A tyrosine in a loop, followed directly by an arginine and a lysine, marks the binding site on this target, a cold-shock protein from Planctomycetota. The binder is a nanobody. All structures and changes in binding described here are computed, and none has been checked by experiment.

Target sequence: MPKGTVKWFDYRKGFGFVVNEQGLDVFVHFSNIQCDGFRTLRPGQVVEYAELKSSKGLQGKEVQVVGPSSPKDNTTHKHQ

Starting nanobody: EVQLLESGGGEVQPGGSLRLSCAASGFTISDNLMSWYRQAPGKQREWVSVIGLEGYTQYAESVKGRFTISRDNAKNTLYLQMSSLRAEDTAVYYCAKRTDGDGGYGTPDVDYWGQGTLVTVKP

Predicted structure:
């Protein structure tokens, strides 16, 4: 499945954008987030998702967080 | 000072209904992301529902279709309408105010909790 990094997500309105591996914005609505509990995203999280093209642009479906966001400078947190 | 006061809990038969209220003071409820949580005996506190801006709501899968979150801005009060209640819904229910976050982005943490109101669904 394609991977992307959360650009921003408005937790008060339940939508935001992920940047895909090609550098393009992909729209994500909270209803397409797969998690137990409150479905939201944080900037910098890495997600896997199904990418769909629509008349309004790229949309993310079946979005799942697959790794914690990395720090800004390549500091590793892999062993957590 | 921020205060959240829950009420409306009680005993109810399976399949019954209750409406929980959370009277808020010290802030404007309609400007904030508001949630209900619950904690059953011996279990961790779990998220139930959230209401945000412009009609935005979410529900835990276990309550979807049975519970409705709402608010009355004139009374500064949050509600949880519970229907089709089951024994598994027995818990202390908490009203929660979530922090605004950094400019409306990111995942907010719970800022304030109410004291809770007990809901018991009889076997």

Residues are numbered sequentially along each chain, without an antibody scheme. The tyrosine is target Y11, and its neighbours are R12 and K13. The site also includes W8 and F30, plus a second loop carrying F38 and R39. At the start, the binder's CDR3 lies against Y11, its CDR2 covers R12, K13 and F30, and its framework W47 meets F38. Each round edits the incumbent, the best design so far.

## Round 1: R98Y

Is there any binding benefit from R98Y?

Prediction: Yes, a large one, and this variant becomes the incumbent. In CDR3, both arginine and tyrosine rest against target F38, but a neutral aromatic ring plausibly suits that phenylalanine and its basic surroundings better. Elsewhere, binder L33 reaches target R12, binder D102 replaces D100 in hydrogen bonding to target Y11, and binder T107 loses its packing against target R42.

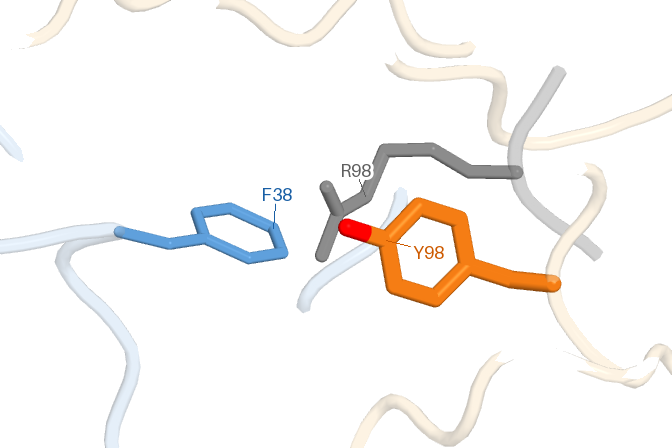
R98Y beside target F38, with the old side chain gray, the new one orange and the target blue. Dashes in these pictures mark polar contacts in a single prediction; the text counts only contacts that most of the models share.

## Round 2: Y56R/Y98R

True or false: Y56R/Y98R makes the nanobody a weaker binder?

Prediction: True, far weaker, and it cannot be placed reliably on the target. In the incumbent, Y56 of CDR2 lies against target R12, K13, G14 and F30 and hydrogen bonds to the Y11 backbone. Arginine would bring positive charge into that basic patch. Since Y98R also undoes the previous gain, the cost of Y56R alone is unknown.

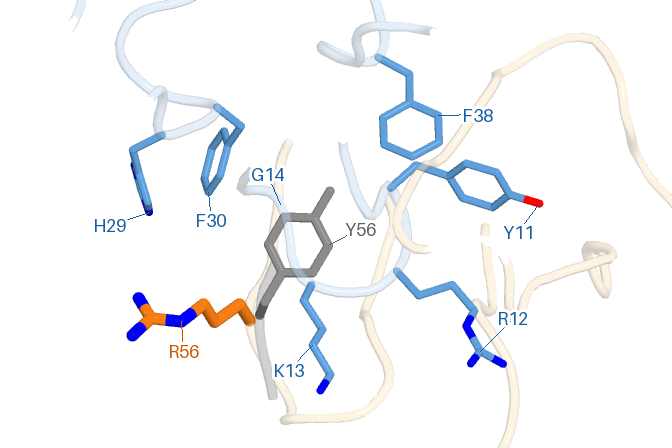
Y56R laid onto the earlier design's pose, near target Y11 to G14, F30 and F38.

## Round 3: N32Y/Y56S

Would N32Y/Y56S strengthen the binder's grip?

Prediction: No, it weakens the grip greatly, leaving no dependable model of the complex. Binder N32, in CDR1, has no steady target contact to lose. Serine at 56 is too short to span target R12 to F30 as tyrosine does, which seems the likelier cause, though added bulk at 32 may contribute.

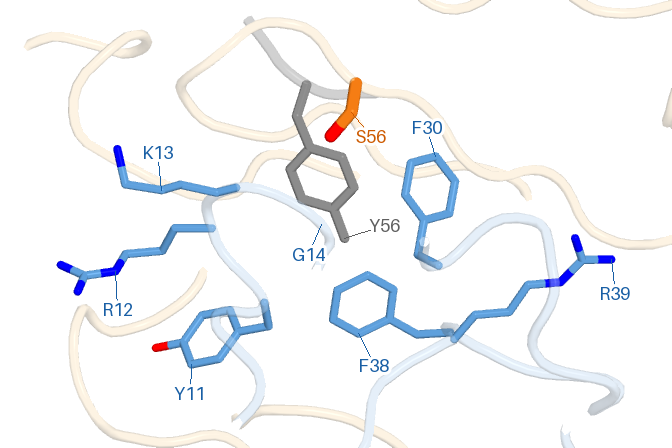
Y56S with target Y11 to G14, F30, F38 and R39.

## Round 4: Q58S/Y105L

Does Q58S/Y105L weaken the interaction with the target?

Prediction: Yes, severely, and the binding geometry becomes uncertain. The incumbent's Q58, in CDR2, fits against target F30, F38 and R39 and hydrogen bonds to the R39 backbone. Its Y105, in CDR3, covers target W8, F9 and D10. Serine probably cannot reach glutamine's partners, but this round does not separate the two edits.

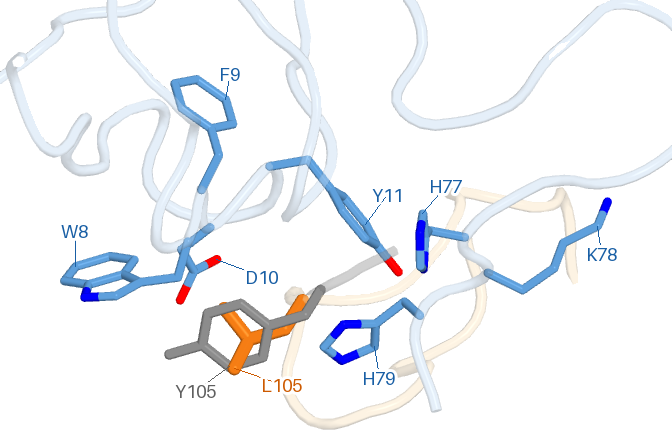
Y105L with target W8 to Y11 and H77 to H79.

## Round 5: G101D/G106D

True or false: with G101D/G106D, the binder no longer binds as well as the incumbent?

Prediction: True, it binds less well. Neither CDR3 glycine makes much contact, and the new aspartates only graze target Y11 and R42. The binder shifts, bringing its E54 against target K13 but losing hydrogen bonds from Y56 and D102 to target Y11 and from G103 to target R12. The glycines may permit a loop shape that aspartates disturb.

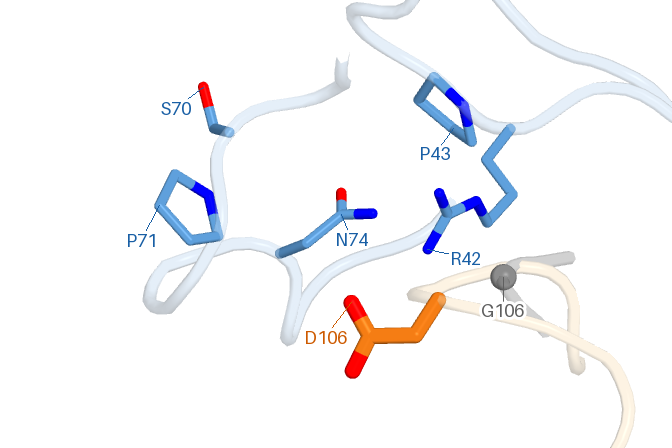
G106D with target residues including R42 and P43.

## Round 6: L53A/Y56G

Is L53A/Y56G likely to make the binder stickier toward the target?

Prediction: No, far less sticky, with no trustworthy bound arrangement. In the incumbent's CDR2, L53 forms a backbone hydrogen bond with target R12 and joins Y56 in covering target R12 and K13. Those long side chains offer nonpolar stems beneath their charged tips, and trimming both binder residues probably leaves the stems uncovered.

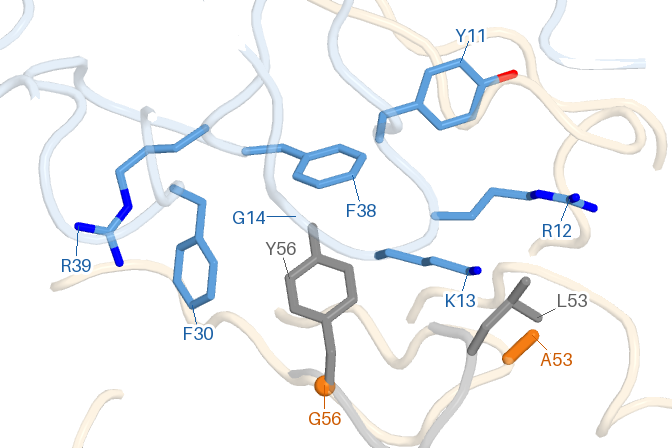
L53A/Y56G laid onto the earlier design's pose, near target Y11 to G14 and F30.

## Round 7: L33I/Y56D

Does L33I/Y56D bring any binding benefit?

Prediction: None. It is a major liability, and the binder's placement is unresolved. Binder L33, in CDR1, touches target Y11, R12 and F38, and isoleucine's earlier branch may alter that fit. Aspartate at 56 looks complementary to target R12 and K13, but its charge may be a poor substitute for the ring's broad contact.

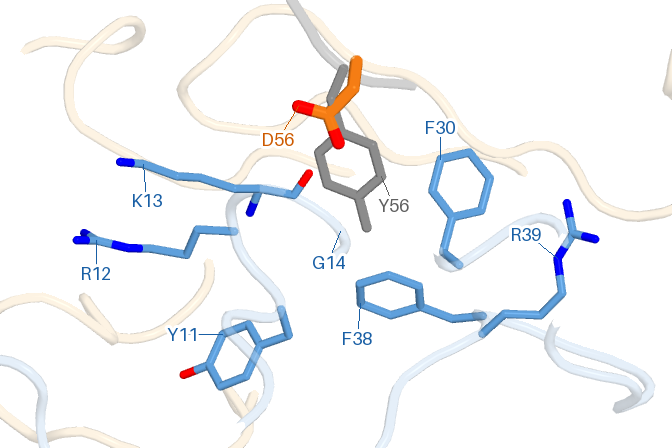
Y56D laid onto the earlier design's pose, with target Y11 to G14, F30 and F38.

## Round 8: T99R/D109K

True or false: T99R/D109K makes this a weaker binder?

Prediction: False, it becomes a stronger one, and both CDR3 edits join R98Y in the incumbent. Binder residue 99 only brushes target Y11 before and after, while residue 109 has no steady partner in either form. Binder Y56 gains packing against target Y11, but the contacts of the edited residues do not explain the improvement.

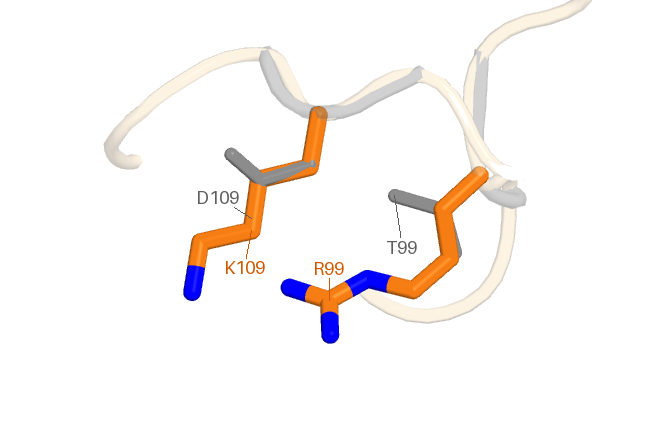
T99R/D109K with the old binder laid onto the new pose and no target residue close enough to draw.

## Round 9: Y56N/G106Y

Would Y56N/G106Y give the binder a firmer hold?

Prediction: No, a much looser one, and no convincing complex emerges. Asparagine at 56 can form hydrogen bonds but lacks the ring that lies across target Y11 to G14 and F30. Binder G106 sits lightly by target Y11, L41, R42 and P43, where a tyrosine might crowd the loop. Either edit could be responsible.

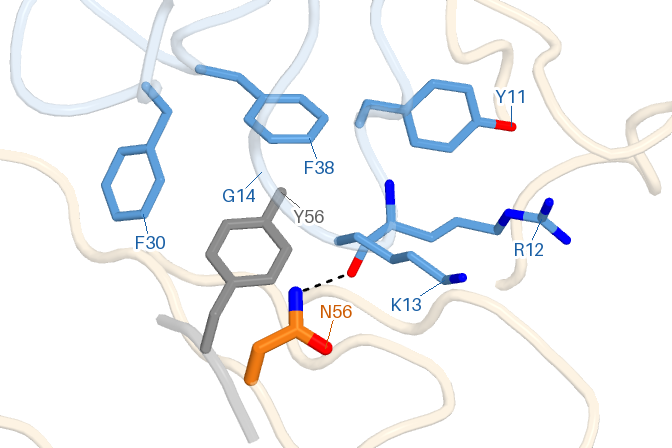
Y56N with target Y11 to G14, F30 and F38.

## Round 10: Y98D

Does Y98D weaken the interaction between binder and target?

Prediction: Yes, it does, so the incumbent keeps Y98. The aspartate gives up contact with target F38 and instead touches Y11, hydrogen bonds to it and forms a salt bridge with R12. This single edit suggests that aromatic contact with F38 is worth more than those polar links, perhaps because stripping water from a carboxylate is costly.

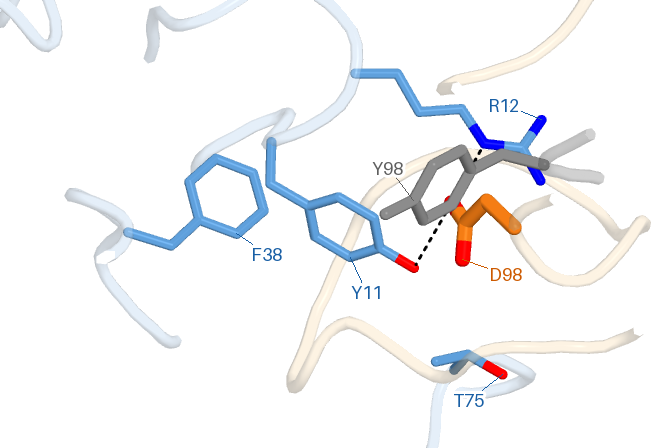
Y98D with target Y11, R12, F38 and T75.

## Round 11: L33K/Y105H

True or false: with L33K/Y105H, binding falls short of the incumbent's?

Prediction: True, by a wide margin, and the binder has no well-defined position. Lysine at 33 would put a positive charge where leucine meets target Y11, R12 and F38, risking repulsion from the arginine. Histidine at 105 offers target W8, F9 and D10 a smaller ring. The charge is a plausible culprit, though it is not tested alone.

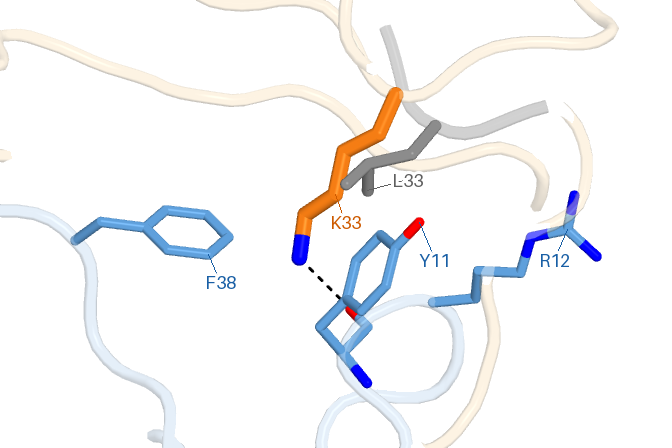
L33K with target Y11, R12 and F38.

## Round 12: G52E/G104P

Is the binder likely to be stickier with G52E/G104P?

Prediction: No, much less sticky, and its docking is unreliable. Binder G104, in CDR3, shares a backbone hydrogen bond with target Y11. Proline lacks an amide hydrogen and restricts the backbone, so it could break that pairing. In CDR2, G52 just skims target R12 and may leave no room for glutamate, however suitable its charge.

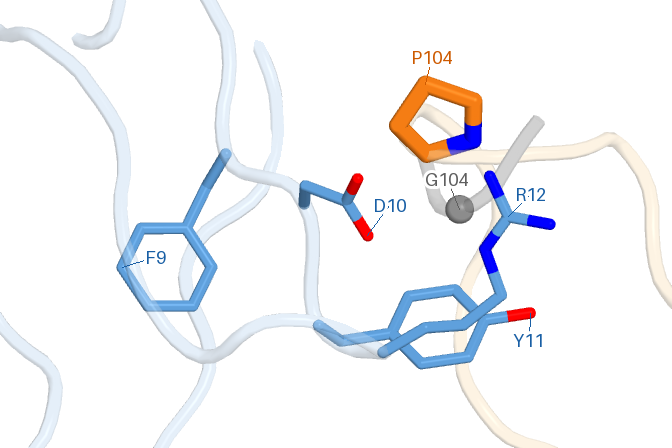
G104P with target F9, D10, Y11 and R12.

## Round 13: Y56R/G106F

Does binding gain anything from Y56R/G106F?

Prediction: Nothing. The pair is a serious liability and yields no credible bound structure. Arginine again replaces the binder's ring beside target R12 and K13, this time with binder Y98 intact. That fits a need for tyrosine at 56, although phenylalanine at 106 could also distort CDR3 near target L41 to P43.

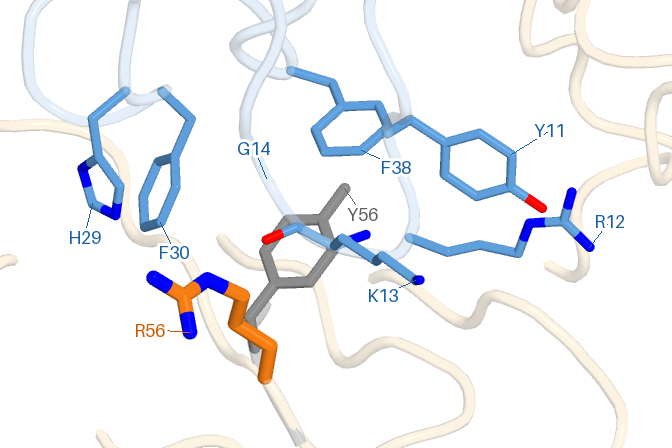
Y56R with target Y11 to G14, H29, F30 and F38.

## Round 14: Y98L/G103I

True or false: Y98L/G103I leaves the nanobody binding more weakly?

Prediction: True, far more weakly. Leucine at 98 still meets target F38, while isoleucine at 103 trades glycine's backbone hydrogen bond to target R12 for contact with Y11 and F38. The pose moves: binder G101 gains a hydrogen bond to target Y11, but D102 and G104 lose theirs. The added nonpolar contact apparently cannot offset the lost ring and altered CDR3 bonding.

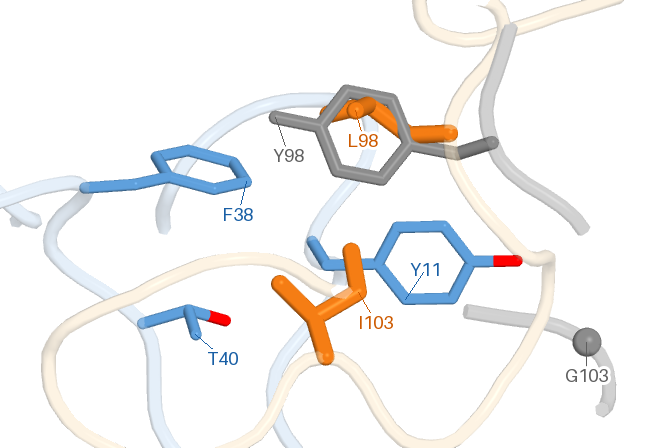
Y98L/G103I with the old binder laid onto the new pose, near target Y11, F38 and T40.

## Round 15: L33A/Y105L

Would L33A/Y105L tighten the grip on the target?

Prediction: Yes, it strengthens binding, and both edits enter the incumbent. Alanine at 33 keeps contact with target Y11 and R12 but loses F38, and leucine at 105 only grazes target W8 to Y11. Binder Y98 now also rests against target Y11, so smaller side chains may let it settle closer, though neither edit can be credited alone. Tolerance of Y105L here points toward Q58S as the trouble in round 4.

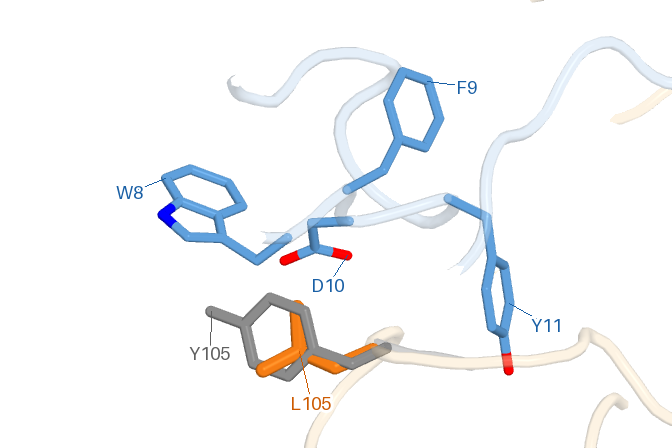
Y105L with target W8, F9, D10 and Y11.

## Round 16: Q58N/T107W

Does Q58N/T107W loosen the interaction?

Prediction: Yes, greatly, and the complex cannot be modelled with confidence. Asparagine keeps the amide of binder Q58 but is one carbon shorter, possibly too short to reach the target's R39 backbone while lying against F30 and F38. Tryptophan also adds considerable bulk in CDR3, where T107 makes only glancing contact with target Y11 and R42.

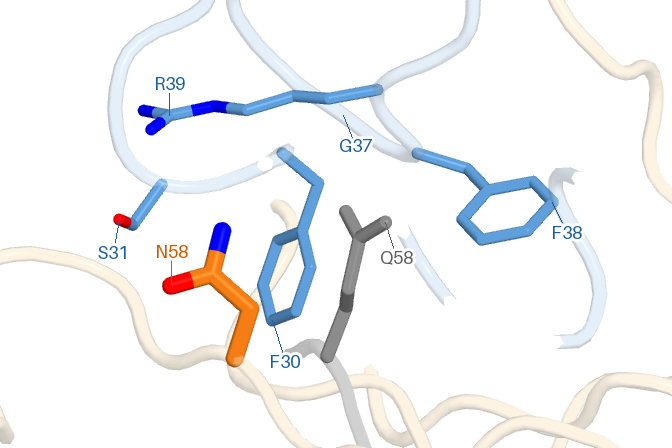
Q58N with target F30, S31, G37, F38 and R39.

## Which design ranks highest?

The round 15 design, carrying L33A/R98Y/T99R/Y105L/D109K, is predicted to bind far better than the start, and its modelled interface is confident.

Final sequence: EVQLLESGGGEVQPGGSLRLSCAASGFTISDNAMSWYRQAPGKQREWVSVIGLEGYTQYAESVKGRFTISRDNAKNTLYLQMSSLRAEDTAVYYCAKYRDGDGGLGTPKVDYWGQGTLVTVKP

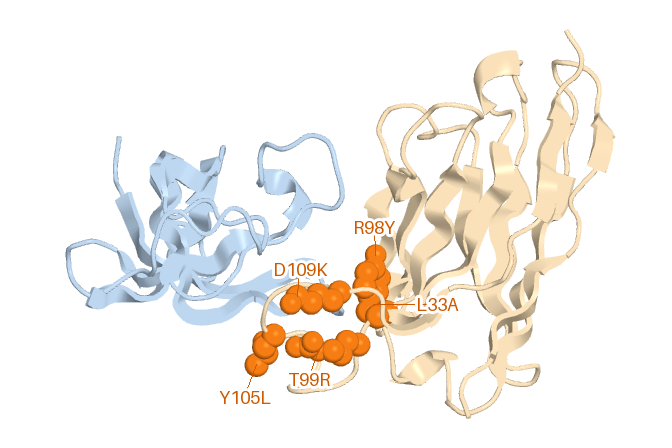
The whole final complex, with the target pale blue, the binder pale orange and side chains that differ from the start as orange spheres.

## What does this target want from a binder?

The predictions favor neutral, well-fitted side chains around target Y11, R12, K13, F30 and F38. The clearest case is tyrosine at binder position 98, against target F38 and Y11, which outranks both arginine and aspartate in single edits.

In CDR2, they favor tyrosine at 56 and glutamine at 58, each combining packing with a hydrogen bond to the target backbone. Every replacement there fares much worse, although always alongside another edit. Binder W47, V50 and P108 add nonpolar contact with target F38, and binder L53 covers target R12 and K13. Glycines at 103 and 104 suit the CDR3 backbone bonds to target R12 and Y11. Alanine at 33 with leucine at 105 is favored as a pair, as is arginine at 99 with lysine at 109.

The predictions argue against losing the ring at 56 or 98, shortening 58, placing positive charge at 33, or filling the glycines in and around the interface with bulky, acidic or rigid residues. Although the site is basic, none of the variants that add an acidic residue improves predicted binding.